# Mutating a minibinder against an AMMECR1 domain-containing protein

Our target is an AMMECR1 domain-containing protein from Bacteria candidate phyla.

Target sequence: MSKNIISKKDQQLLLRLAREAIGGGLKGEEFSIGKEHLSSLLKEKRACFVTLTEGGRLRGCIGHVLPVQELYLDVIENARAAAFEDPRFEPLKPSELPFLEIEISVLSVPEQFSYNTTEELIEYCAAHKPGVILKKNGRQATFLPQVWEQIMQPEEFLTELCMKAGLAPDEWKNNLKIQIYYAEHFTQV

Starting binder: MKRFKEVERELKKDGRYMLAIDPDPSIKDPEDQPYYLFDFNGNELAKLTRKEIKEAAEKGLLR

Computed backbone of the complex, before any changes:
């Protein structure tokens, strides 16, 4: 499995869309963009988080962990939600916009990971340190890729993830449905 | 997943947190809509209602 890489051009477009969507919301305007000018990557279903900071402090952070819509739409929605609908903060005021810093975190499309042995799963996780989704019987849980910085051993990582899903600690040994994904982060220069 | 009361005492006043949206169409009151709380290390900490998040923020948490 390879990581998805978002081009610098697409990164800058997504950041521009986020800022313009917020600017439109401050004016009470609907915001839209024509699909014919977007690369195919931006039209793929992908999840993102939009993080707003102001003076080095968190100002809002809203996103999805699973893809529910095309990436560019998810960026627009999450940017507006982070600015105006984050329950932790008052809606953004127009005077704040020039001081707002925007970071976008994009999750790759989760892909099924097939394994024949637990060793294959362990070796893959040790080598690639992906985000992991487990699903069984209507239960699911995920760890984002950053969790590997805290839980570096694959067996512990998978055990903890099973427990978060409400499954037996060793359920990952029973050839569960596993999906993997990656995250990319970018901000305005 | 832990209940909010169990997580509240572990929250850091200067900590940064992400909110993941997962709307439940069966829930009519917007104040009861669920959010998933993550720290910036990617750990899922709790499932919270919009109301619970607002209450925590009023205490100076989650900001």

Every structure and binding effect here is computed by a model, not measured.

## Y17E, M18D, K54Q and R63M

On the binder, Y17 and R63 hydrogen-bond to target R88, M18 rests against target F49 and C61, and K54 meets target P87. We assess binding with all four mutated, and it is predicted to be far weaker than for the starting design, our template.

The model finds no convincing pose. One suspect is D18, which brings charge to a nonpolar contact.

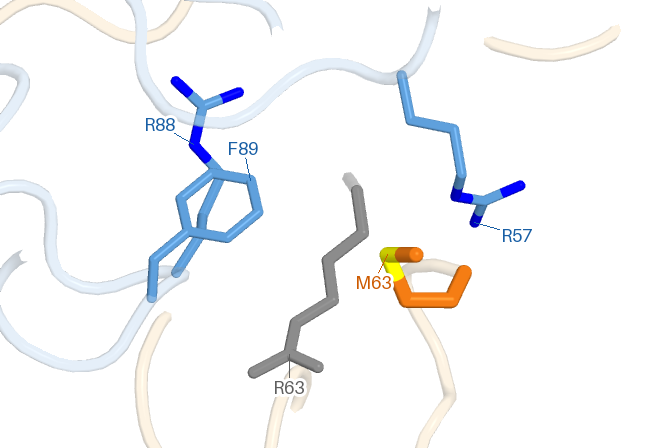
R63M, overlaid on the earlier pose near target R57, R88 and F89, with the old side chain gray, the new one orange and the target blue. Only one of the repeated predictions is pictured each time, with dashes for its possible hydrogen bonds; a bond that most other predictions lack is treated as absent in the text.

## Y17L, A20L, F38L and E44F

Y17 bonds through its backbone to target R88. A20 touches target F49, F38 touches target V65, and E44 grazes target T142 and K164. With these mutations introduced, predicted affinity falls sharply.

No reliable pose emerges. Leucine may be too large for alanine's place beside target F49.

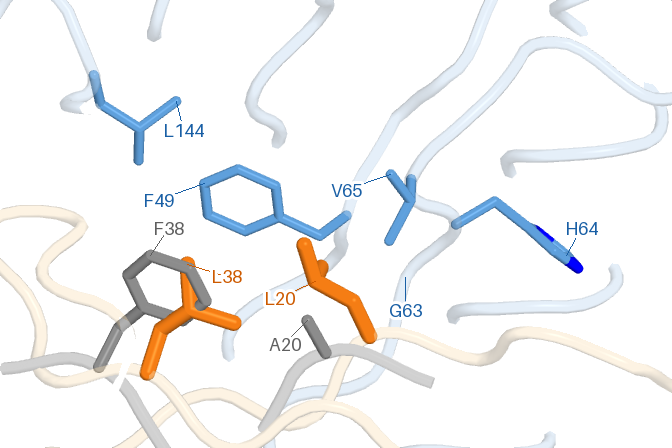
A20L and F38L near target F49, V65 and L144.

## M18W and L62D

Here we mutate M18, against target F49 and C61, and L62, against target R88. The pair is likely very detrimental to binding, relative to the template.

The binder's placement becomes uncertain. Tryptophan may crowd a space that suits flexible methionine, while aspartate gives up a nonpolar contact.

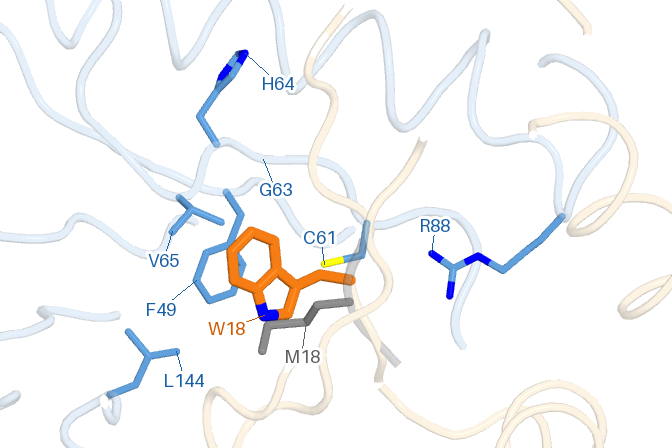
M18W near target F49, C61 and L144.

## Y17Q, A20L and F38Y

These positions contact target R88, F49 and V65, respectively. From what the model says, the mutations likely diminish binding greatly.

We get no dependable pose. Both designs containing A20L also change positions 17 and 38, so crowding at 20 remains a hypothesis.

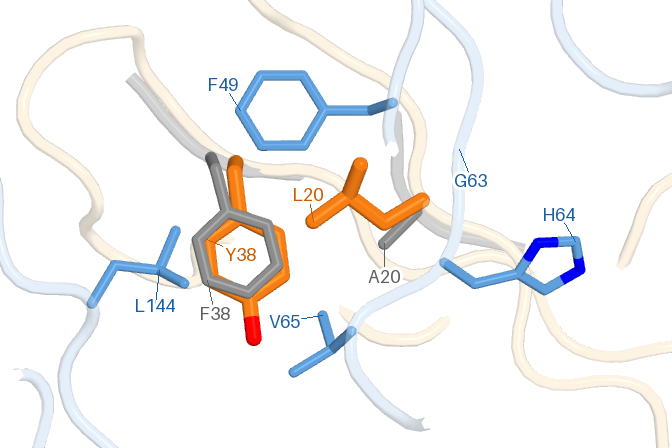
A20L and F38Y near target F49, V65 and L144.

## N41H, L45I and L62I

N41 pairs backbones with target V147 and touches Q150. L45 has no lasting target contact, and L62 both leans on and hydrogen-bonds to target R88. Assessed for binding, this design is predicted to hold more strongly than the template, and replaces it.

H41 keeps asparagine's contacts. I62 stays against target R88, though the backbone bond now comes from binder R63. Binder R16 and F40 also reach target L58, which may help, but we cannot credit any single mutation.

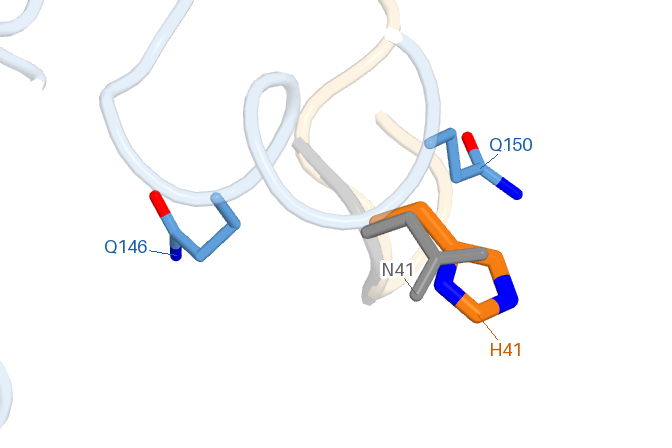
N41H near target Q146 and Q150.

## R9P, Y17W and H41N

R9 sits in the first helix, without steady target contact. Y17 bonds to target R88, and H41 meets target V147 and Q150. With these changes, modelled affinity drops steeply.

W17 and N41 preserve those contacts, although binder N43 loses its bond to target Q150. Proline disrupts helices, so the trouble may lie in the binder's fold.

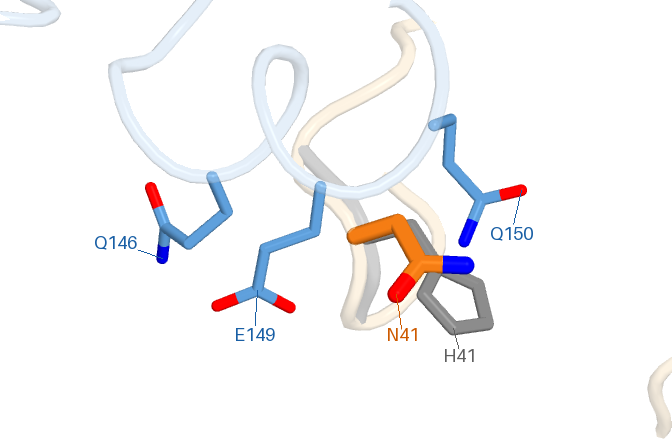
H41N near target Q146, E149 and Q150.

## R16I, Y17W, P34L and N43A

R16 lies against target L58, Y17 bonds to target R88, and N43 bonds to target Q150. P34 has no steady partner on the target. The set is likely beneficial for binding, and becomes the template.

Look at W17: it keeps its backbone bond and now covers target T51 and L58, while binder F40 lets go of both. I16 adds a backbone bond to target R88, A43 meets target F143, and binder E10 forms a salt bridge with target K164. The broad indole plausibly suits its patch, but the previous design had it too, so context matters.

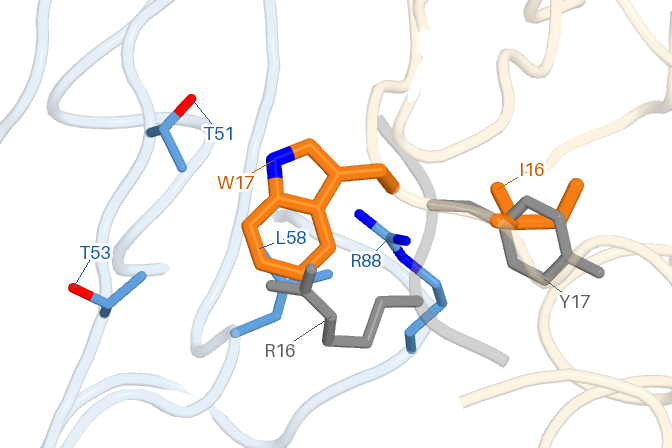
Y17W and R16I near target T51, T53, L58 and R88.

## F38L, E44W and I53L

In this template, F38 spans target V65, T142 and L144, E44 pairs backbones with target T142, and I53 touches target P87. The model suggests these mutations diminish binding.

W44 keeps the pairing and L53 still meets target P87, though binder L19 and K54 lose that proline. L38 only brushes target T142 and L144, so leucine probably underfills the ring's space.

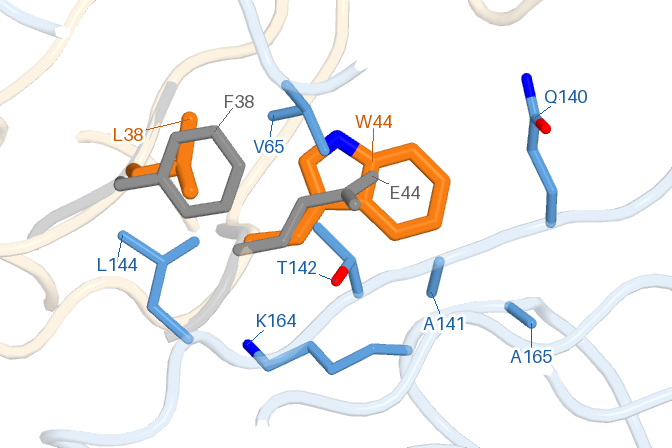
E44W and F38L near target V65, Q140, A141, T142 and L144.

## F4L and D14N

Both residues belong to the first helix, and neither touches the target consistently. When we assess this design, it is predicted to bind more strongly, so we carry both mutations forward.

The new residues make no steady contact either, but binder W17 now reaches target T53. Any benefit seems indirect, and the contacts do not reveal how it arises.

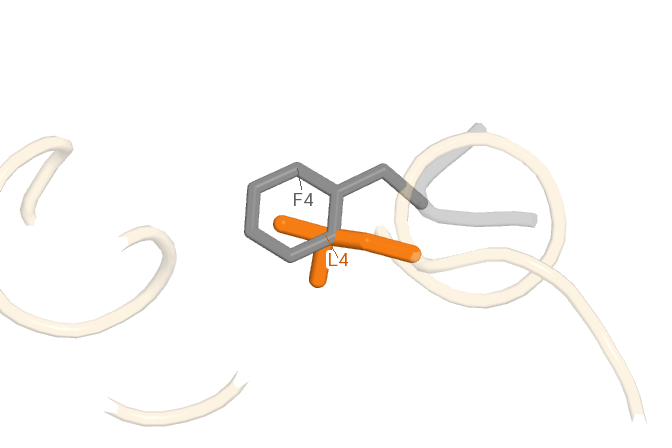
F4L, with no target residue close enough to draw.

## A20K, F38V and I53V

A20 faces target F49, F38 spans target V65, T142 and L144, and I53 meets target P87. With all three replaced, predicted affinity plunges.

The model cannot settle on a pose. We have put a long, charged side chain beside an aromatic ring and shrunk two hydrophobic ones, and either could be costly.

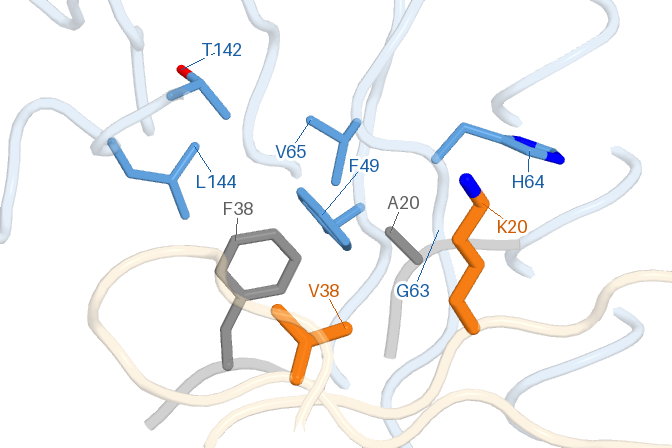
A20K and F38V near target F49, V65, T142 and L144.

## I16K, M18W, I21L and K54S

I16 bonds to target R88, and M18 contacts target F49, C61 and L144. I21 pairs backbones with target G63, and K54 touches target P87. These mutations are likely very harmful to binding.

Notice that L21 takes over L19's contacts, including the pairing with target C61 and G63, while W18 displaces W17 from target T51 and L58. The strand appears to slip by two residues, perhaps because tryptophan does not fit methionine's site.

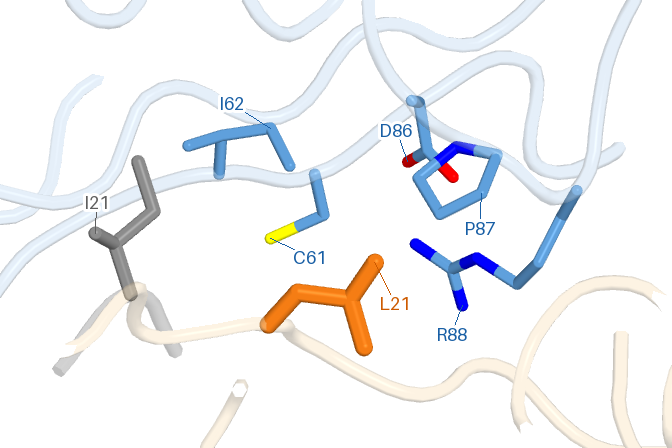
I21L near target C61, I62, P87 and R88, with the old binder overlaid on the new pose.

## L19R and P23D

L19 pairs backbones with target C61 and G63, its side chain among target I62, P87 and R88. P23 skims target H64 and V68. According to the model, these mutations likely weaken binding severely.

No trustworthy pose remains. Arginine at 19 would put positive charge into a largely nonpolar site beside target R88, a plausible cause.

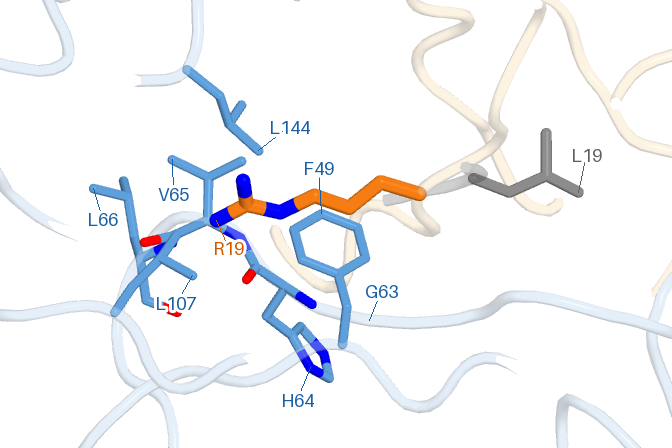
L19R, overlaid on the earlier pose, near target F49, G63, H64 and V65.

## I16E, I21D, I53L and K54L

I16 bonds to target R88, I21 lies against target I62 and H64, and I53 and K54 both meet target P87. Binding, assessed for this design, is predicted to be far weaker than the template's.

The pose is unresolved. Aspartate is a poor strand former and a poor substitute for hydrophobic packing, making I21D one suspect.

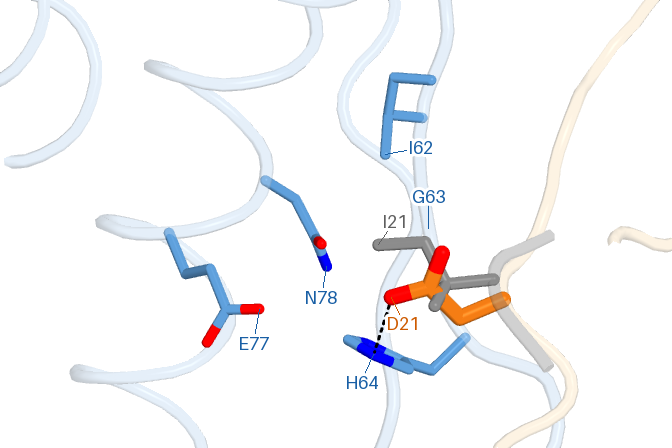
I21D near target I62, G63 and H64.

## W17Y, A20G, H41N and E44L

W17 covers target T51, T53 and L58, and A20 touches target F49. H41 and E44 pair backbones with target V147 and T142, respectively. With these mutations in place, computed affinity falls a long way.

Y17 keeps only its backbone bond, G20 hardly reaches target F49, and both pairings disappear. The design probably suffers from loosening two regions at once.

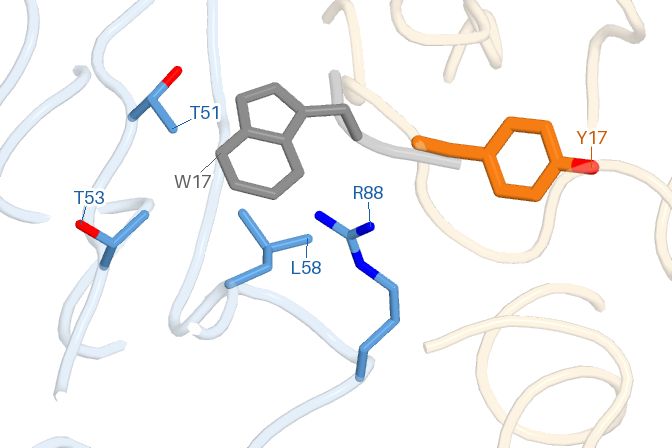
W17Y near target T51, T53, L58 and R88.

## I16E and F40Y

I16 makes its backbone bond to target R88, while F40 just grazes target Q146. Relative to the template, this pair is likely highly detrimental to binding.

E16 turns to target L58, Y40 has no stable contact, and binder W17 loses its whole patch. Binder R63 also approaches the like-charged target R57. Unseating tryptophan may explain much of the loss, though we cannot say which mutation does it.

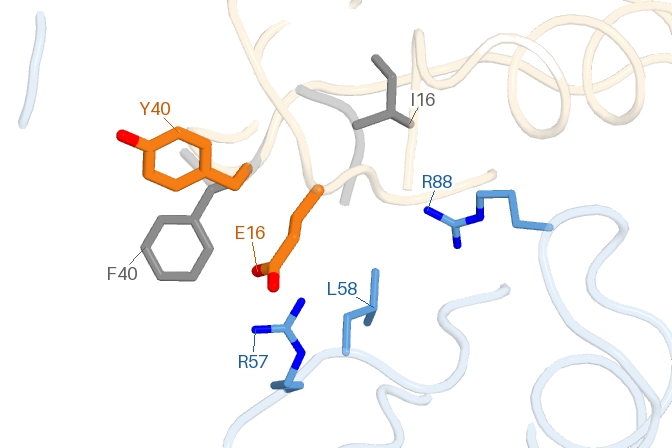
I16E and F40Y near target R57, L58 and R88.

## L19W, F38Y and I62W

L19 nestles among target I62, P87 and R88, F38 spans target V65, T142 and L144, and the binder's own I62 leans on target R88. From the model, these mutations likely reduce binding drastically.

We obtain no credible pose. All three side chains grow, so overcrowding is a reasonable guess.

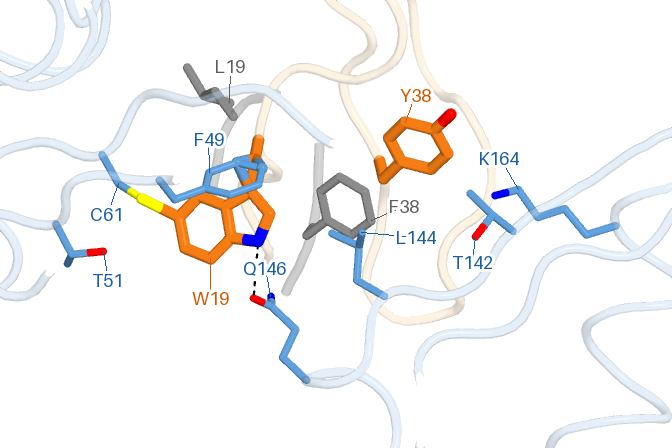
L19W and F38Y near target F49, C61, T142 and L144.

## A20G and I62V

Binder A20 touches target F49, and binder I62 touches target R88. We assess binding, and it is predicted to be about as strong as for the template, which we keep.

V62 retains its contact. G20 scarcely meets target F49, but binder F38 now does, perhaps compensating. So glycine alone probably does not explain the earlier loss with A20G.

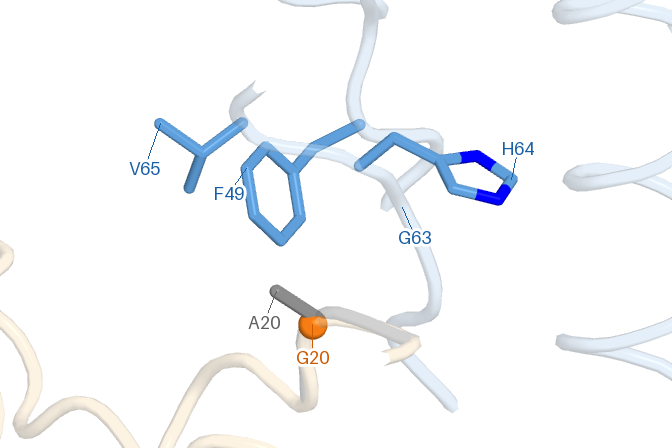
A20G near target F49, G63, H64 and V65.

## What this target wants

The best design comes from the F4L and D14N step and also carries R16I, Y17W, P34L, N41H, N43A, L45I and L62I. It has a confidently modelled interface and is predicted to bind far better than our start.

Final binder: MKRLKEVERELKKNGIWMLAIDPDPSIKDPEDQLYYLFDFHGAEIAKLTRKEIKEAAEKGLIR

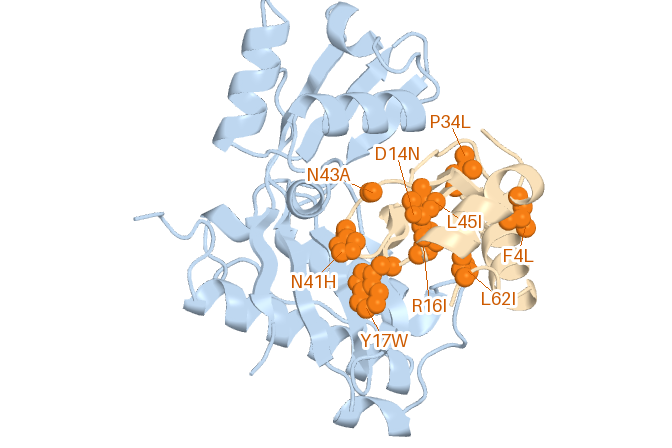
The final complex, with the target pale blue, the binder pale orange and side chains that differ from the start as orange spheres.

The predictions favor a binder strand that pairs with target C61 and G63 through L19 and I21, with medium-sized hydrophobic side chains at both. They favor tryptophan at 17 over target T51, T53 and L58, supported by isoleucine at 16. Beside target F49, they favor flexible methionine at 18 and a small residue at 20.

They also favor phenylalanine at 38, and a loop from 41 to 44 whose backbone pairs with target V147, L144 and T142. Binder I53 and K54 cover target P87, and an aliphatic residue at 62 rests on target R88.

Because mutations come in groups, these preferences are inferences. Still, the predictions argue against proline in the first helix, charge at 18 through 21, and extra bulk at 18, 19 or 20.